Engineer: The target is a DUF2934 domain-containing protein from Paracoccus yeei, with this sequence: MAAVPALAEVETPIAALYGEWEKATRAVELAMAEGKFDDDEFDVIVGAQTDIEDQISRMKPMNLRDLAMKLYARASAGKCDLPPSQYCPGLWDEARELISA
The starting binder is a nanobody, numbered sequentially along its chain: QVQLQESGGGLVQSGGSLRLSCAASRNEAIFKRMGWYRQAPGNQRELVASILYNFLTNYVDSVKGRFTISRDIAENTVYLQMNSLNPEDTAVYYCKGLLRENGELESYWGKGTQVTVSS

A model of the two together, with the target as the first chain:
Amino acid sequence: MAAVPALAEVETPIAALYGEWEKATRAVELAMAEGKFDDDEFDVIVGAQTDIEDQISRMKPMNLRDLAMKLYARASAGKCDLPPSQYCPGLWDEARELISA
Amino acid sequence: QVQLQESGGGLVQSGGSLRLSCAASRNEAIFKRMGWYRQAPGNQRELVASILYNFLTNYVDSVKGRFTISRDIAENTVYLQMNSLNPEDTAVYYCKGLLRENGELESYWGKGTQVTVSS
């Protein structure tokens, strides 16, 4: 039994997707810096990043760390304001629930 | 679906400036990437500048320092400020938006706007 790191295996679904979001974000940044991808390939790379953002946006955070990750990804690491409420449905209710926990 | 409409093209003297605008027909459509492309007669369409939802930008080398892409997410509009224009910038300029619809990643193109730079 190589390792059954009990706590590492209990990452929330949002935390797992956030890790994938970080990898996808680095891929976008690398492609922008290198400038060597053709336009269609770059669109695929961007699509992968934003698909993960969309998935996270539809998930309910289980804890304050999840909420922070959700906010951070939605605001593109602080480079954008949060989108209008229609793109963040229920976000403030989720925050309130976690505050009251 | 969504339509993209360019405006701001025209005739300008060398050294002059123009500002292109590209508005989406639906403000709620969230484009993951928007960009400006140009095509001169007899040439292939080429990327000029693009901007991501997170405001990261890239430019073709020939326009760096002269052109600036920006976007207004609330108005769902992308702009291209073109300064220090020269005759080699003469082309039809097209707007492109990348949008995921019904699970598919699709590109939407405007009809183009002519930019002519006289010497």
Every structure and every ranking we discuss is a computer model's prediction, and no assay has measured any of it. The first variant carries two mutations, L52Y in CDR2 and L98H in CDR3. How does it fare?

Analyst: It ranks worse than the starting design, which stays the working design. There, L52 rests against the target's F42 and V46, and L98 against its D43. The model finds no placement it trusts for Y52 or H98, so the new contacts can't be read, nor can the blame be divided between the two.

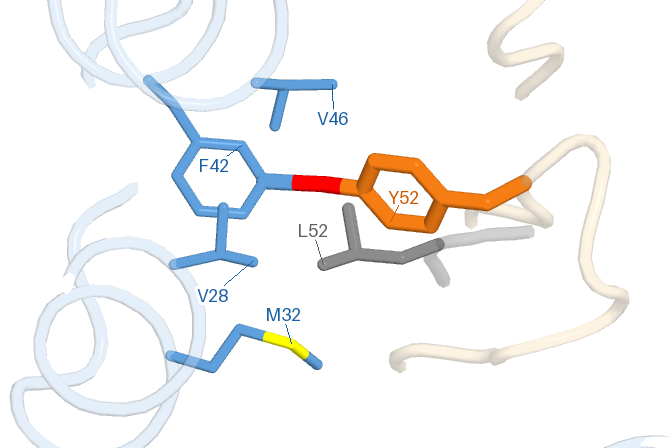
Close-up of L52Y near the target's V28, M32, F42 and V46, with the old side chain in gray, the new one in orange and the target's residues in blue. Each close-up shows one of several predicted models, with close polar atoms joined by dashes; the text follows the consensus of the predictions, so the two can differ.

Engineer: Next is K96P, in CDR3. What does the proline do?

Analyst: This variant is a poorer predicted binder, so the working design is unchanged. K96 forms salt bridges with the target's D39 and D43. Proline has no charge to offer those acids, which probably hurts, though the variant's own pose is too uncertain to show what replaces them.

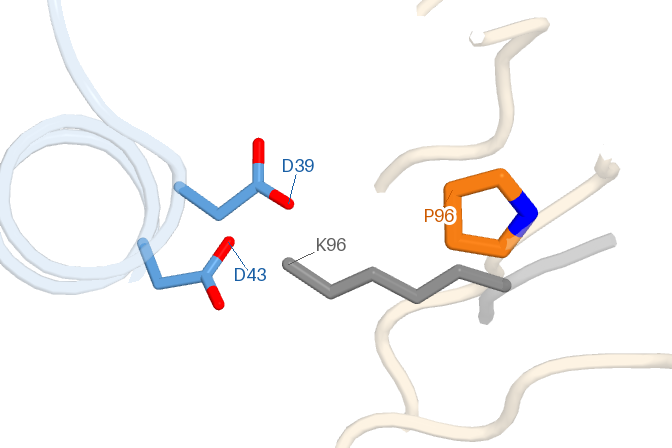
Close-up of K96P near the target's D39 and D43.

Engineer: Then L52S, which revisits CDR2 with a single mutation. Better or worse?

Analyst: Worse, and it is not carried forward. L52 sits against F42 and V46, both hydrophobic residues of the target. Serine is smaller and polar, so it likely gives up that greasy contact. Again, the model offers no reliable pose for the variant, so this rests on the old contacts alone.

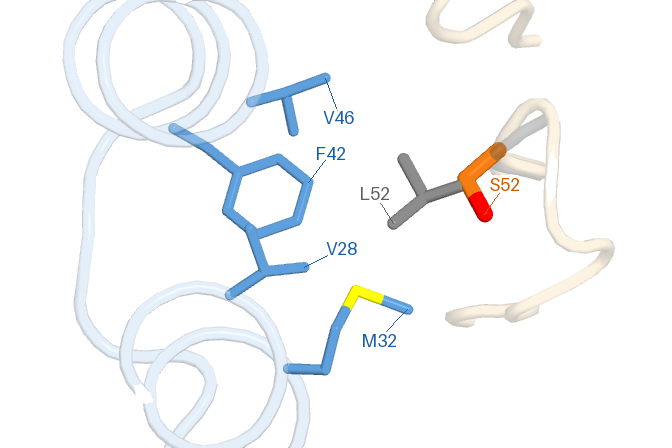
Close-up of L52S, laid onto the earlier design's pose, near the target's V28, M32, F42 and V46.

Engineer: The next variant pairs R33I in CDR1 with Y53V in CDR2. What happens?

Analyst: The pair ranks worse, and the working design stands. R33 makes salt bridges with the target's D39 and D43 and lies against F42, while Y53 has only a marginal contact with C80. Isoleucine can't pair with acids, a plausible cause, but the two mutations came together and the variant's pose is unclear.

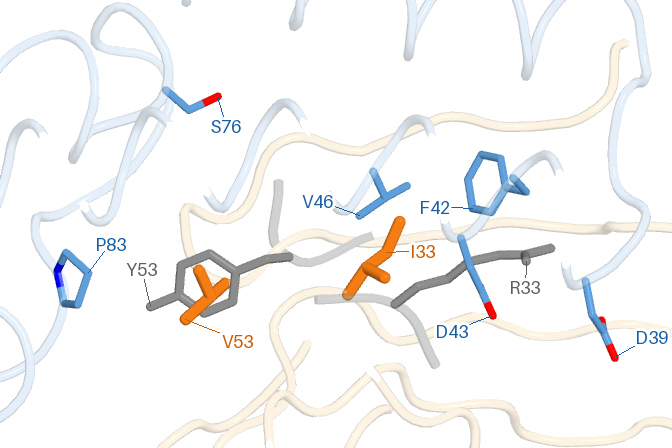
Close-up of R33I and Y53V near the target's D39, F42, D43, V46, S76 and P83.

Engineer: N58L is next, at the end of CDR2. Does leucine suit that spot?

Analyst: It does: the variant ranks better and becomes the working design. N58 touches the target's M32, whereas L58 reaches both M32 and F37. A hydrophobic side chain probably suits these hydrophobic neighbors better than a polar one. Elsewhere, K32 gains a hydrogen bond to T50 and a salt bridge with D51, and the binder's Y53 now lies against the target's E53.

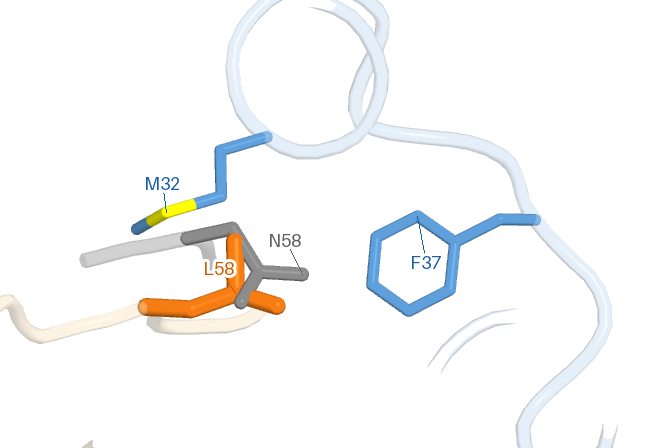
Close-up of N58L near the target's M32 and F37.

Engineer: Starting from that design, Y53K puts a lysine in CDR2. What does the model say?

Analyst: The lysine variant is a better predicted binder, so it is adopted. Y53 contacts the target's T50 and E53 and hydrogen-bonds to R74. K53 keeps the T50 contact and forms salt bridges with the target's E53 and D54. It also sits close to R74, which has the same charge, but the gain of two acidic partners seems to outweigh that.

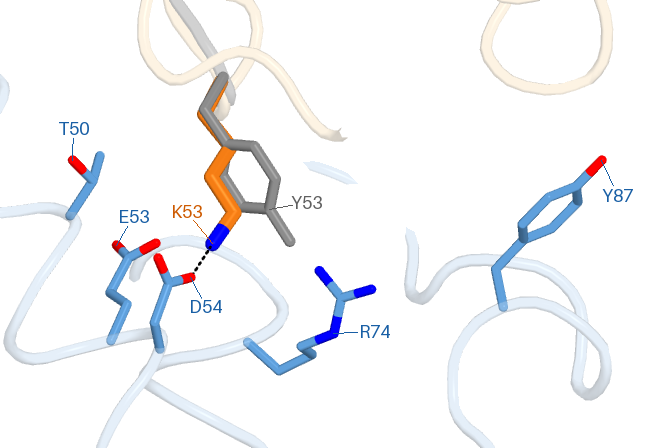
Close-up of Y53K near the target's T50, E53, D54, R74 and Y87.

Engineer: Now K32E, which reverses a charge in CDR1. How large is the effect?

Analyst: Large: it ranks far worse and is dropped. K32 hydrogen-bonds to T50 and forms salt bridges with D51 and D54. E32 keeps the hydrogen bond, but its negative charge now sits near D54, and repulsion is the likely problem. The disturbance spreads, too: K53 loses its salt bridge with the target's E53, and R100 exchanges its salt bridge with D51 for a hydrogen bond to the backbone of G47.

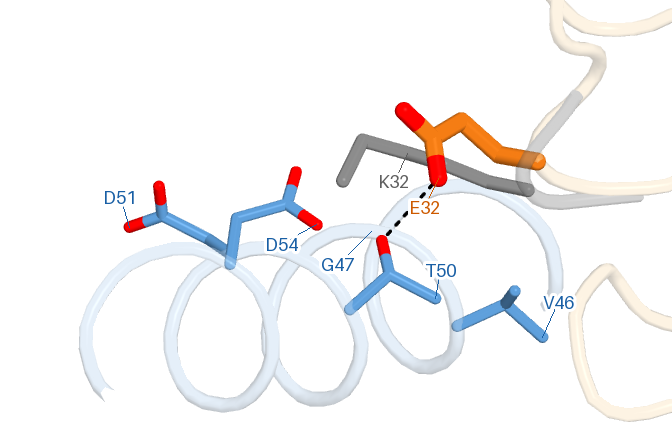
Close-up of K32E near the target's V46, G47, T50, D51 and D54.

Engineer: R33I comes back, this time alone. Does it behave differently on the newer design?

Analyst: No, it is a far poorer predicted binder, and the working design holds. R33's salt bridges with D39 and D43 disappear, as does its contact with F42; I33 rests on V46 instead. The whole pose shifts, and K53 loses its salt bridge with the target's E53. Burying a hydrophobic group against V46 apparently doesn't make up for the lost charge pairing.

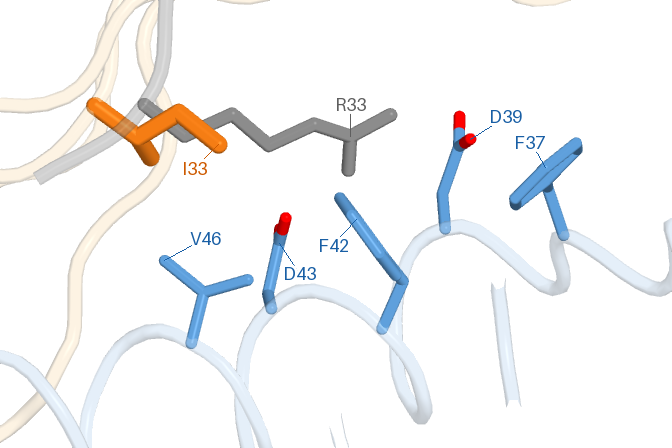
Close-up of R33I near the target's F37, D39, F42, D43 and V46.

Engineer: What about L56Q in CDR2?

Analyst: The ranking is about the same, so there is no reason to adopt it. L56 leans on the target's M32 and K79, and Q56 only grazes them. Since losing most of that contact costs so little, the side chain at 56 probably contributes little here.

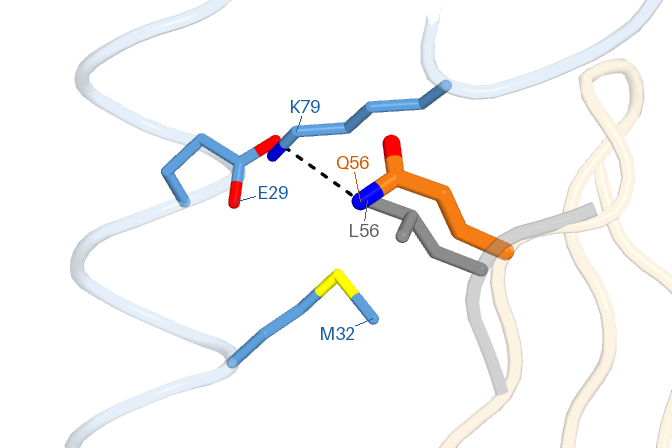
Close-up of L56Q near the target's E29, M32 and K79.

Engineer: L98N, in CDR3, brings a polar side chain up to D43. Does that help?

Analyst: It ranks far worse, so L98 stays. On paper the swap looks reasonable, since L98 merely lies against D43 while N98 hydrogen-bonds to it. But K53 loses its salt bridge with the target's E53, and R100 loses its contact with D51. Those losses fit the direction of the result; the contacts don't fully explain its size.

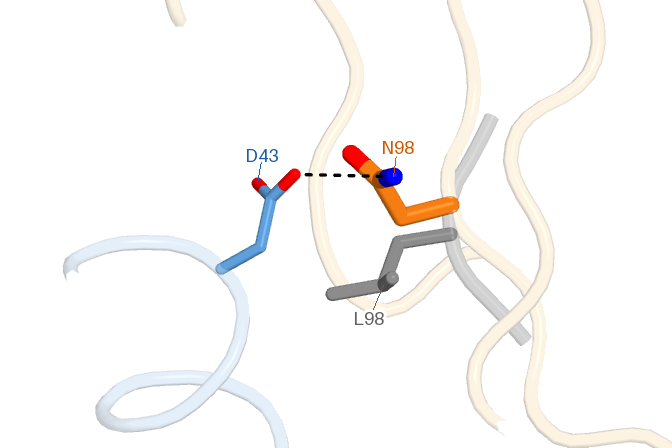
Close-up of L98N near the target's D43.

Engineer: The next variant combines R33Y in CDR1 with K53R in CDR2. Where does it land?

Analyst: Below the working design: it ranks worse. Y33 gives up the salt bridges with D39 and D43 but hydrogen-bonds to D43 and lies against F42 and V46. R53 keeps the salt bridges with the target's E53 and D54, adds a hydrogen bond to the backbone of T50 and touches Y87. L56 loses M32. The lost charge pairing at 33 may matter, but the variant can't separate the two mutations.

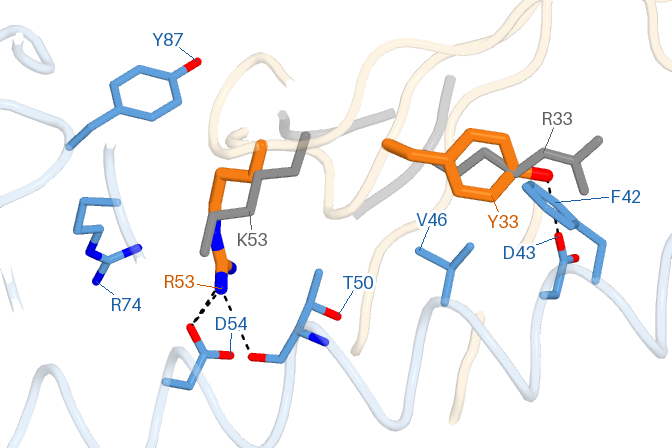
Close-up of K53R and R33Y near the target's F42, D43, V46, T50, D54, R74 and Y87.

Engineer: K32N returns to CDR1 with a neutral side chain. Is that gentler than glutamate?

Analyst: Not by ranking: this one is also far worse, and it is not kept. N32 still touches and hydrogen-bonds to T50, but the salt bridges with D51 and D54 are gone. Together with K32E, this suggests that the positive charge is what counts at 32. The pose also shifts, with L52 leaving F42 and K53 losing both T50 and the target's E53.

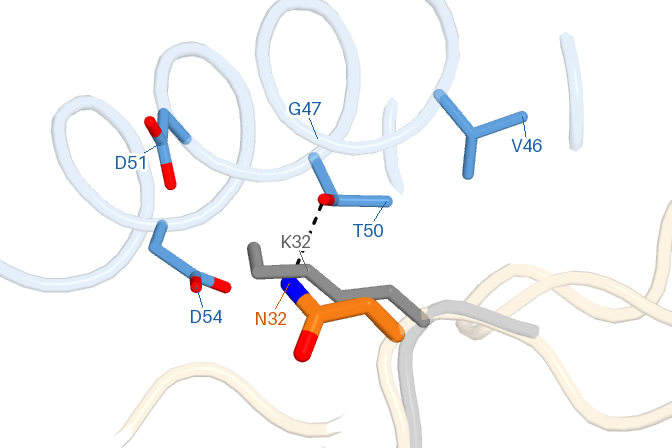
Close-up of K32N near the target's V46, G47, T50, D51 and D54.

Engineer: Then R33N together with K53H, in CDR1 and CDR2. What is the result?

Analyst: A far poorer predicted binder, so the working design remains. N33 touches V46 but has no contact with D39 or D43, and H53 only brushes the residues K53 engaged. The pose shifts: R45 gains a salt bridge with D39 and L47 reaches M32 and F42, while L52 leaves F42. The loss of charge pairing at both positions is a likely cause, though their shares are unknown.

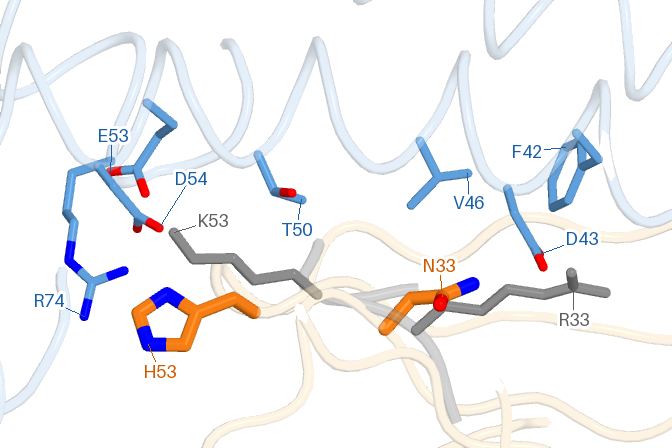
Close-up of K53H and R33N near the target's F42, D43, V46, T50, E53, D54 and R74.

Engineer: How about S107N, late in CDR3?

Analyst: It ranks level with the working design, which is kept. S107 has only a slight contact with D43, and N107 forms a hydrogen bond to it. D43 already has salt bridges with R33 and K96, so one more polar contact may add little. N54 also loses its contact with S76.

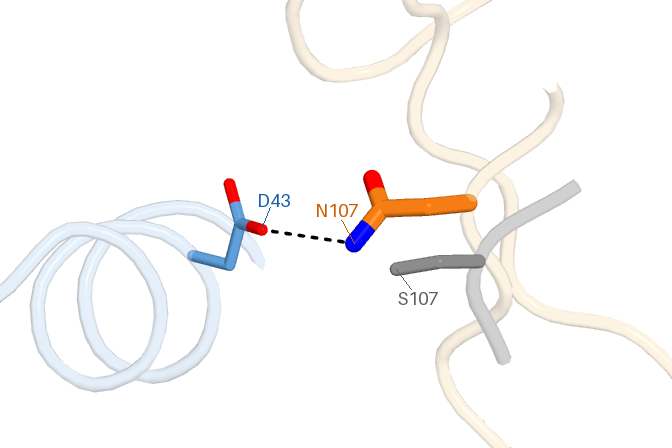
Close-up of S107N near the target's D43.

Engineer: F55K in CDR2 is paired with L98G in CDR3. What does the model predict?

Analyst: A much lower rank, so neither mutation is carried forward. F55 sits against the target's C80 and L98 against D43. Both replacements remove a hydrophobic side chain, which may be the trouble, but no trustworthy pose shows where K55 or G98 would go, and the pair can't be untangled.

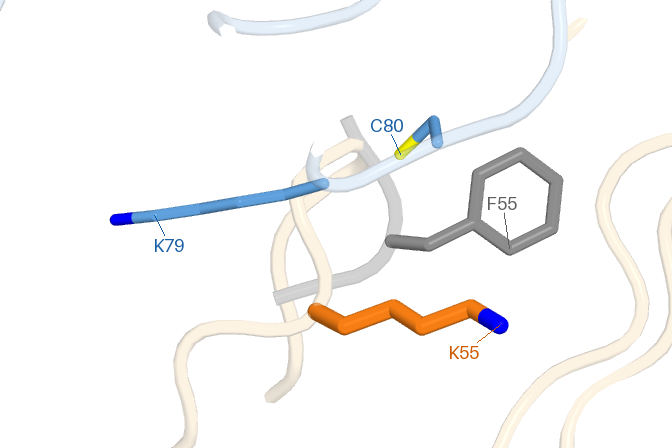
Close-up of F55K near the target's K79 and C80.

Engineer: R33Y appears again, now with L105D in CDR3. Does the new partner change anything?

Analyst: This variant ranks better and becomes the working design. Y33 trades the salt bridges for a hydrogen bond to D43 and contacts with F42, D43 and V46. L105 had touched V44 and G47; D105 hardly meets G47. The pose shifts, so R45 now pairs with D39 and L47 reaches M32 and F42, while K32 loses its links to T50 and D54. The new framework contacts may help, but similar ones appeared with R33N and K53H, which fared badly. Which mutation deserves the credit is unresolved.

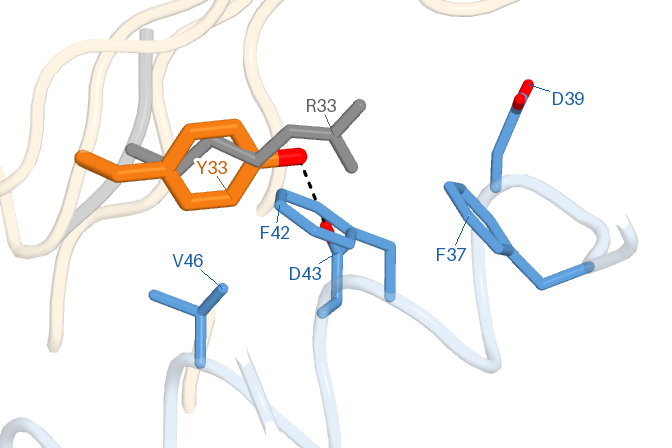
Close-up of R33Y near the target's F37, D39, F42, D43 and V46.

Engineer: And N54S, in CDR2 of that design?

Analyst: It ranks worse, so N54 stays. N54's side chain hydrogen-bonds to the target's E53 and S76 and to the backbone of A73, and its own backbone bonds to S76. S54 keeps only a hydrogen bond to S76. Serine is smaller, and probably can't serve as many partners. F55 also loses C80, although L56 gains K79 and C80.

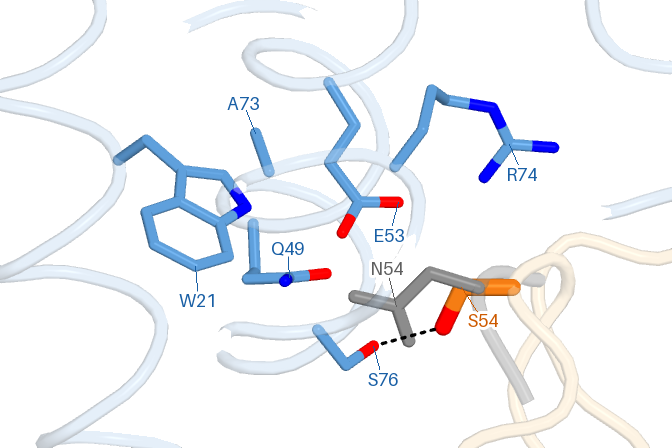
Close-up of N54S near the target's W21, Q49, E53, A73, R74 and S76.

Engineer: Which design ends up best, and how does it differ from the start?

Analyst: The best is the one carrying N58L, Y53K, R33Y and L105D. It ranks far better than the starting design, and its predicted interface is confident. Its sequence is: QVQLQESGGGLVQSGGSLRLSCAASRNEAIFKYMGWYRQAPGNQRELVASILKNFLTLYVDSVKGRFTISRDIAENTVYLQMNSLNPEDTAVYYCKGLLRENGEDESYWGKGTQVTVSS

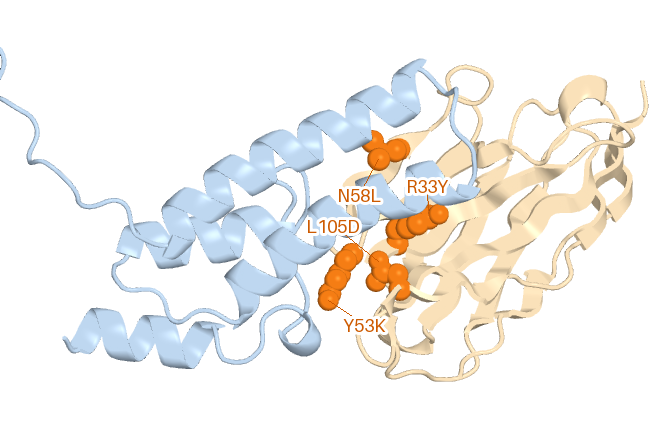
The whole final complex, with the target in pale blue, the binder in pale orange and the side chains that differ from the start as orange spheres.

Engineer: So what does this target want from a binder?

Analyst: The predictions favor positive charge facing its acidic residues. Position 32 needs a lysine: both the neutral and the negative replacement rank far worse. Lysine at 53 improves on tyrosine, near the target's E53 and D54. K96 pairs with D43, and proline there ranks worse. R100 pairs with D51 but was never varied.

Hydrophobic side chains suit the patch around M32, F37, F42 and V46. Leucine at 58 beats asparagine, and leucine at 52 beats serine. Leucine is also favored over asparagine at 98, even though it faces D43. F55 reaches C80, P83, P84 and Y87, but its only test was alongside L98G, so its importance is less certain.

Position 33 depends on context. Isoleucine alone does badly, and tyrosine succeeds with L105D but not with K53R, so it is best treated as part of a combination. Asparagine at 54 is worth keeping for its several hydrogen bonds. Positions 56 and 107 tolerate the changes tried.

What to avoid is negative or neutral side chains at 32, and trading a well-placed hydrophobic residue for a polar one just to gain a hydrogen bond. L98N gains one to D43 and still ranks far worse.